# A nanobody against a Synergistota ferredoxin domain

A surface made largely of small, nonpolar side chains is hard to grip, because it offers few polar groups to fix a partner's orientation. That was the problem posed by this site on a 4Fe-4S ferredoxin iron-sulfur binding domain protein from Synergistota. All structures here were computed, and every gain, loss or tie is an estimate rather than a measurement.

Target: MAKGRINVLEEYCKSCGLCVAACPVKVLRISEKINSRGHRPVEQFKEGCIGCAMCATSCPDAAIEVFKVVEG

Starting nanobody: QVQLVESGGGLVQAGGSLRLSCAASGNLADHYVMGWYRQTPGSQRELVATILMRKHGPAGNTNYVDSVKGRFTISGDNAKNTVYLQMSSLKPEDTAVYYCNLAQYDYEYHELLDYWGQGTQVTVSS

The predicted pose of the binder on its target:
Amino acid sequence: MAKGRINVLEEYCKSCGLCVAACPVKVLRISEKINSRGHRPVEQFKEGCIGCAMCATSCPDAAIEVFKVVEG
Amino acid sequence: QVQLVESGGGLVQAGGSLRLSCAASGNLADHYVMGWYRQTPGSQRELVATILMRKHGPAGNTNYVDSVKGRFTISGDNAKNTVYLQMSSLKPEDTAVYYCNLAQYDYEYHELLDYWGQGTQVTVSS
């Protein structure tokens, strides 16, 4: 059961890959899309986000928002 | 390739302190993430703390699991490619094997390069 989710602000992402490296559950990759600035934004490609926000805090471009599932 | 050399584990009484060190060498990217994970028998390896390391410039953002906030501090010495975990106010529940991790992204092959140390035992007696 996923405990978090992310929203990628794709126009801010410059494909640096730091968030991919920082994700402890390895659910991120650089997508095949091209944003309007010519960069390939990051995407979540499988379930398992735990809401830890390491991707967001590691991003130099502030391109990731993280939300925890707070039900329970 | 990247090599990780860990040190600093051992036995300590509850309330005590330990400092773990992990030095990285080899083919390091301009930016990479180092951190510490821990594992007890029968459980999955869990995050403790991470820090953004920069080949040029000061260490960057840190993150901690909630259970260690206020007690553990991760820091980096970018000139030595070394990360430290200062553990204070240790509790018996902190007993685990602590693993150093280094992760960096290879843009040429579009893959995560993920390296682990051999682990160091930390035992906190009551």
């Amino acid at each position: 059961m996923a405990k978090g989710r992310i929203n990628v602000l794709e126009e801010y992402c410059k494909s640096c890959g730091l968030c991919v490296a920082a994700c402890p559950v390895k659910v991120l990759r650089i997508s095949e899309k091209i944003n309007s600035r010519g960069h390939r934004p990051v995407e979540q490609f499988k379930e398992g986000c735990i809401g830890c926000a390491m991707c967001a805090t590691s991003c130099p471009d502030a391109a990731i928002e993280v939300f925890k599932v707070v039900e329970g | 390739q990247v090599q990780l050399v860990e040190s600093g584990g051992g036995l300590v009484q509850a309330g005590g302190s330990l400092r773990l060190s992990c030095a990285a060498s080899g083919n390091l990217a301009d930016h990479y993430v180092m951190g510490w994970y821990r594992q007890t028998p029968g459980s999955q390896r869990e995050l403790v703390a991470t820090i953004l390391m920069r080949k040029h410039g000061p260490a960057g953002n840190t993150n901690y699991v909630d259970s260690v906030k206020g007690r553990f501090t991760i820091s980096g010495d970018n000139a030595k490619n070394t990360v430290y975990l200062q553990m204070s106010s240790l509790k018996p529940e902190d007993t685990a094997v602590y693993y150093c991790n280094l992760a960096q992204y290879d843009y040429e092959y579009h893959e995560l390069l993920d390296y682990w140390g051999q682990g160091t035992q930390v035992t906190v007696s009551s």

Numbering runs sequentially along each chain, with no antibody scheme. The site combined helical target residues (L18, V20, A21, A22, M54, T57, S58), loop residues including C16, G17, P24, K26 and R40, and I30 on a strand. Each candidate mutated the binder and was compared with the current lead, initially the starting nanobody.

## CDR3 and its neighbours

Our model suggested that L52R/A103V/D114S hindered recognition of the target. In CDR2, L52 had grazed the target's L18 and S58. In CDR3, A103 had rested on target A21, and D114 had formed a salt bridge with target K26. No reliable pose emerged for the candidate. Losing the charge pair or crowding A21 could each have contributed.

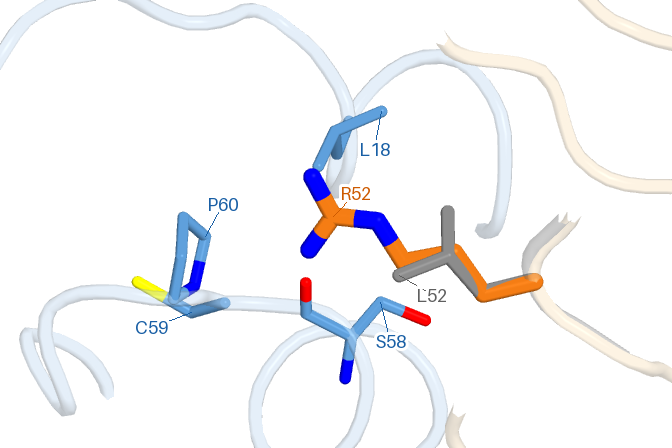
L52R laid onto the earlier pose near target L18 and S58, with the old side chain gray, the new one orange and target residues blue. Only one of the repeated predictions is pictured each time, with dashes for its possible hydrogen bonds; a bond that most other predictions lack is treated as absent in the text.

With Y107D/H110W/D114Q, all in CDR3, the modelled complex seemed more loosely bound. The binder's Y107 had lain against target C16 and hydrogen-bonded to its backbone, while its H110 had leaned on target R40. Glutamine cannot supply the charge that D114 offered K26, but the placement was too uncertain to single out a cause.

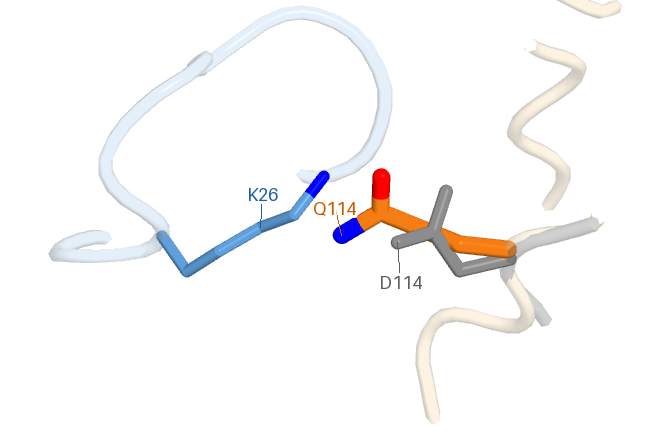
D114Q superimposed on the earlier pose beside target K26.

Variant L52I/Y107V/L112M was predicted to be a compromised binder. L112, in CDR3, had covered target V20, A21 and K26. All the new side chains were hydrophobic, yet the model could not place the binder with confidence, so shape may have mattered as well as greasiness.

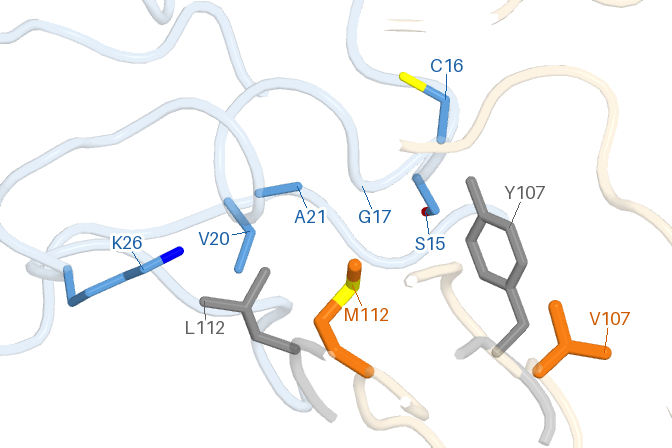
L112M and Y107V with target C16, V20, A21 and K26.

## CDR1 and the loops around the L18–A22 helix

The model suggested that H31Y had little effect on recognition. This CDR1 position packed against target L18 as either histidine or tyrosine, and a flat ring of either kind apparently served. The starting nanobody remained the current lead.

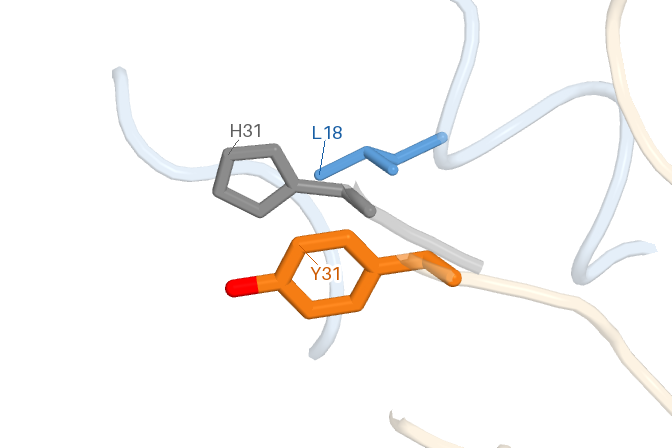
H31Y next to target L18.

With D30S/Y109E/D114K, the computed complex seemed looser. Neither D30 in CDR1 nor Y109 in CDR3 had held a steady contact. D114K put a positive charge where the partner of target K26 had been, which makes repulsion the natural suspect, although there was no trustworthy pose to confirm it.

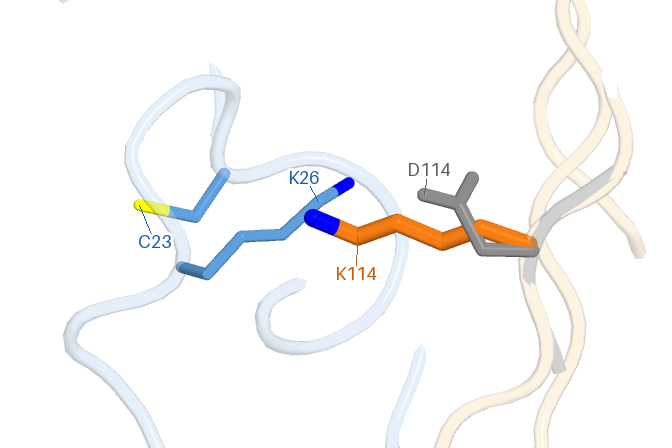
D114K overlaid on the earlier pose, with target C23 and K26.

Variant A103Q/L112G behaved as a poorer binder in the prediction. It put a longer, polar side chain opposite target A21 and stripped away the leucine that had covered V20, A21 and K26. Either could spoil a close nonpolar fit, and no convincing arrangement was found.

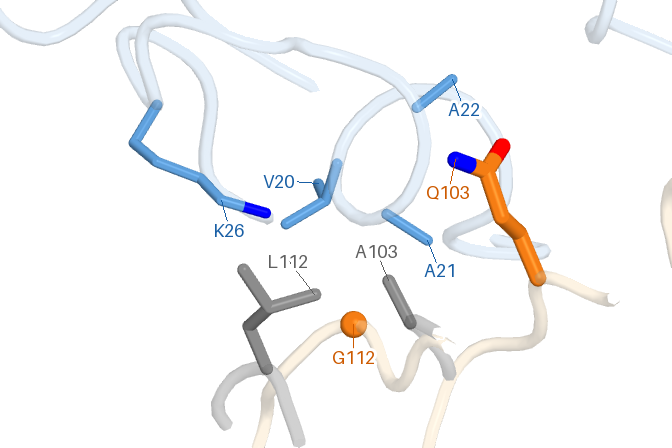
L112G and A103Q facing target V20, A21, A22 and K26.

## CDR3 at the G17–V20–I30 patch

Our model suggested that Y105V left recognition about unchanged. The CDR3 tyrosine had spanned target G17, V20 and I30; valine kept G17 and V20 but touched A21 instead of I30. The binder's H110 picked up I30, while its Y107 let go of C16 and its L112 left A21. The loop seems to have redistributed its contacts without net benefit, and the mutation was not kept.

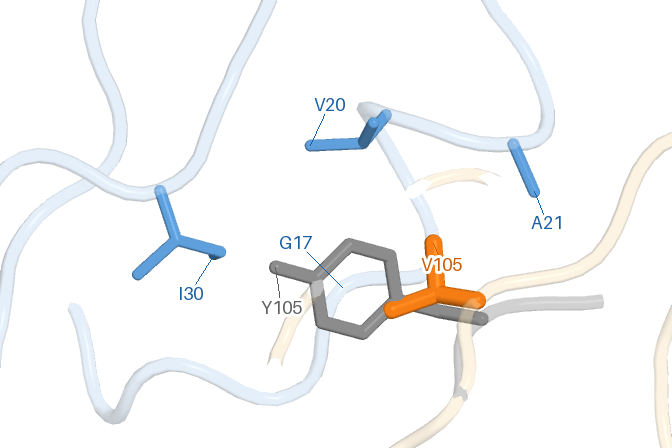
Y105V among target G17, V20, A21 and I30.

With Y105F, the complex was predicted to be more tightly bound. Phenylalanine retained G17, V20 and I30 and added target C16, and the binder's W116 came to rest on K26. Glycine leaves the backbone exposed for a ring to lie against, and dropping the hydroxyl probably let this ring settle better on a nonpolar patch. This candidate became the current lead.

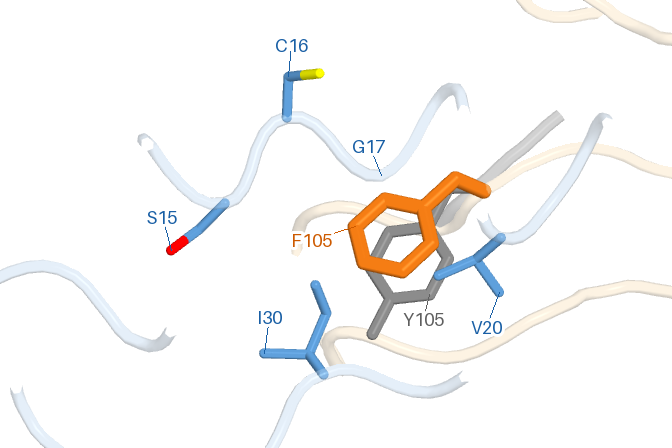
Y105F with target C16, G17, V20 and I30.

## Around A21, P24 and K26

Variant V33Y/T50I/A103M was predicted to be a severely compromised binder. V33 in CDR1 had sat on target A21 and A22, A103 on A21, and T50 in CDR2 had just brushed P24 and M54. Every replacement was larger, and the model lost any dependable pose. Alanines let a partner approach closely, so I suspect that too much bulk was aimed at them.

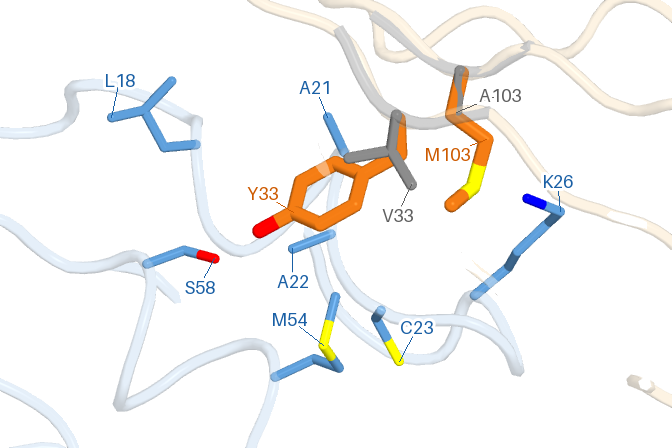
V33Y and A103M placed on the earlier pose, near target L18, A21, A22 and K26.

The model suggested that T50S/H110F/D114L greatly hindered recognition. In the current lead, D114 both packed against target K26 and paired with its charge, and leucine could at best preserve the packing. The binder's contacts from H110 to R40 and from T50 to P24 and M54 were also at stake. Without a credible pose, the blame could not be divided.

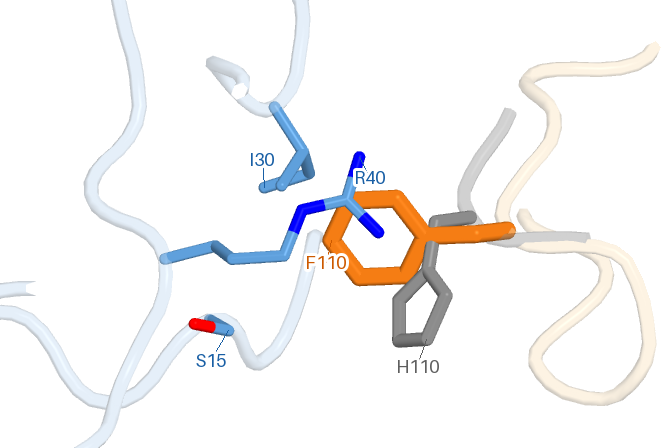
H110F set onto the earlier pose, with target S15, I30 and R40.

With N101Q/A103Y, the modelled complex seemed far more loosely bound. N101, in CDR3, had hydrogen-bonded to target K26, and an extra methylene may have displaced its amide. Tyrosine was also a large group to fit where alanine had met target A21. Both explanations remained conjecture, since the binder's placement was unresolved.

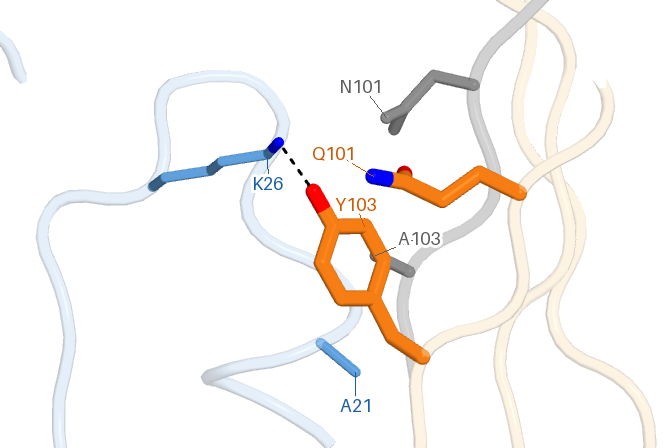
A103Y and N101Q near target A21 and K26.

Variant L112M, now on its own, was predicted to be a weaker binder. Methionine touched target V20 and K26, just as leucine did in the current lead, so the contacts did not explain the loss. Perhaps the branched, less flexible leucine fitted more snugly.

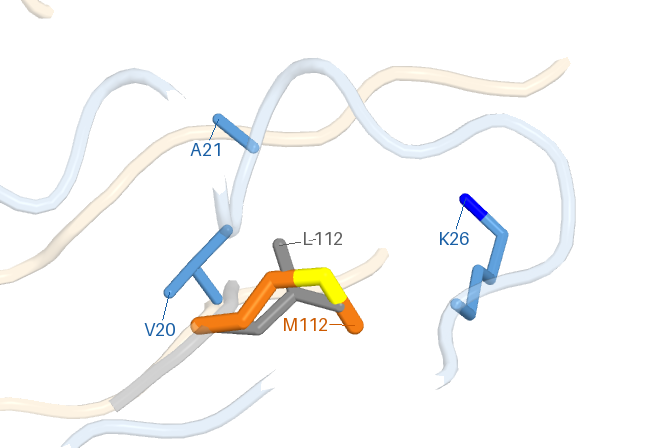
L112M against target V20, A21 and K26.

## The rim of the interface

Our model suggested that M53R/Y107R/E111R enhanced recognition. None of the arginines, at 53 in CDR2 or at 107 and 111 in CDR3, made a steady contact. The binder actually gave up Y107's packing and hydrogen bond at target C16, along with H110's contact with R40. The contacts therefore could not account for the gain, which may have come from altered charge or loop conformation. All three mutations passed together into the current lead.

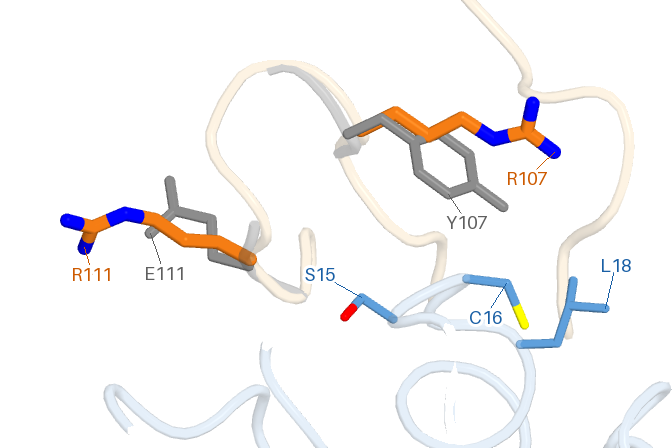
Y107R and E111R, with target S15, C16 and L18.

## CDR2 and the helical face

With T50S, the computed complex seemed less tightly bound. Serine, like threonine, only skimmed target P24 and M54, leaving no obvious change in contacts. The missing methyl group may have filled a little space or steadied CDR2, and threonine was retained.

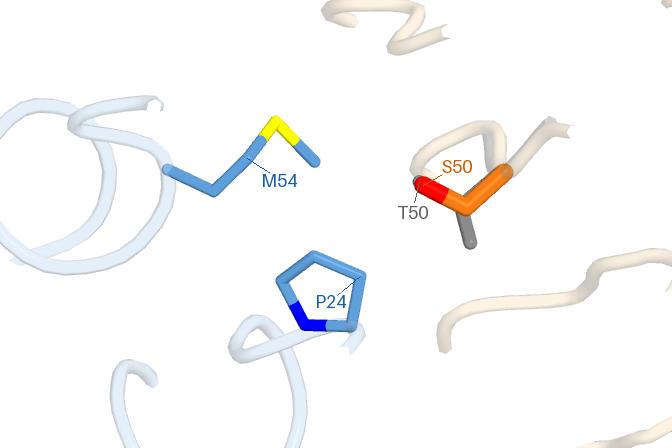
T50S beside target P24 and M54.

Variant V33G/L52F was predicted to be an improved binder. L52 had no steady contact in the current lead, whereas phenylalanine packed across target L18, A22 and S58. Glycine at 33 surrendered valine's hold on A21 and A22, keeping only a light touch on A21, and the framework's N61 shifted its packing from target M54 to T57. Removing the valine plausibly made room for the ring, though neither mutation was tested alone. The pair was carried forward.

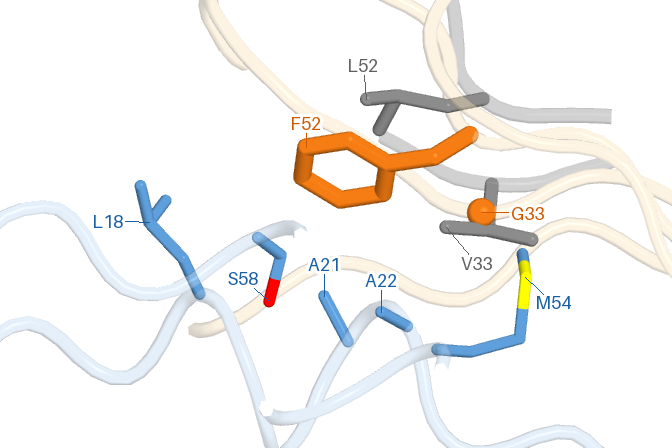
L52F and V33G with target L18, A21, A22 and S58.

The model suggested that F52Y/F105L/L112N strongly hindered recognition. Tyrosine at 52 kept target A22 and S58 but lost L18, and leucine at 105 kept G17 and I30 but lost C16 and V20. Asparagine at 112 stayed on V20 but left K26, reaching R29 and hydrogen-bonding to the backbone of L28. The binder's N61 returned from T57 to M54, and its H110 met I30. The new contacts apparently did not repay the nonpolar packing lost, and the current lead stood.

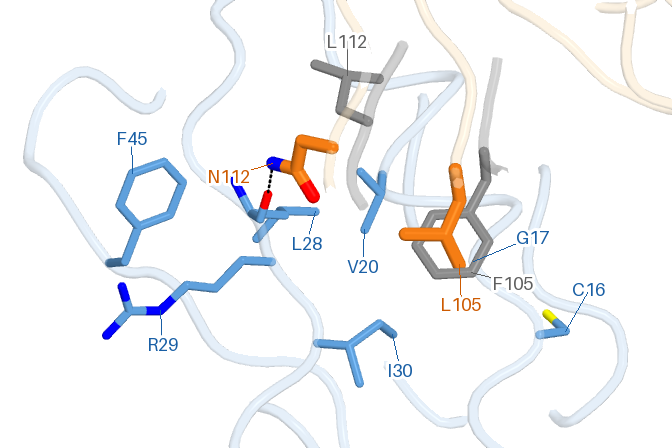
F105L and L112N with target C16, G17, V20, L28, R29 and I30.

## What this target wants

The best design carried V33G/L52F/M53R/Y105F/Y107R/E111R. It was predicted to bind far better than the starting nanobody, with a confidently modelled interface.

Final nanobody: QVQLVESGGGLVQAGGSLRLSCAASGNLADHYGMGWYRQTPGSQRELVATIFRRKHGPAGNTNYVDSVKGRFTISGDNAKNTVYLQMSSLKPEDTAVYYCNLAQFDREYHRLLDYWGQGTQVTVSS

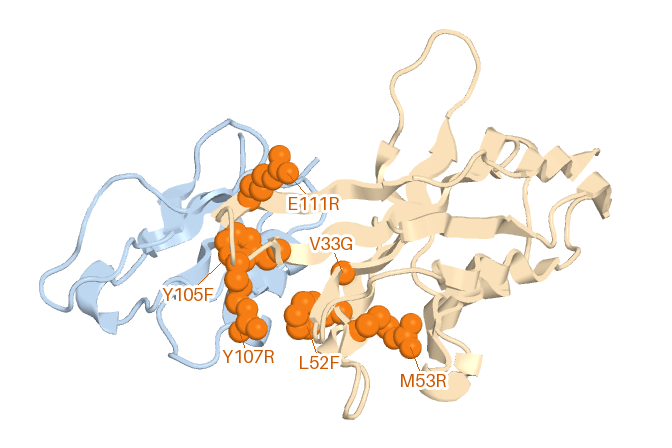
The final complex, with the target pale blue, the binder pale orange and side chains that differ from the start as orange spheres.

The predictions favored two phenylalanines on the binder: F105 over target C16, G17, V20 and I30, and F52, introduced with glycine at 33, over L18, A22 and S58. They also favored keeping the binder residues around target K26, with D114 supplying a negative charge, N101 a hydrogen bond and L112 a branched hydrocarbon that also covered V20.

Target L18 accepted either histidine or tyrosine at binder position 31. Near target P24, threonine was preferred to serine at 50, with the framework's L47 packing alongside and Y37 hydrogen-bonding to the proline's backbone. The binder's N61 bonded to target T57 and its N63 lay on C52 and M54, though these framework residues were never varied. Arginines were accommodated at 53, 107 and 111 without steady contacts.

The predictions argued against methionine at 112 and, more tentatively, against enlarging A103 or removing the acid at 114. Every candidate with either of those last two changes fared worse, but always in company with other mutations. Overall, the model favored well-fitted nonpolar rings on the target's small side chains, with a charged partner kept beside K26.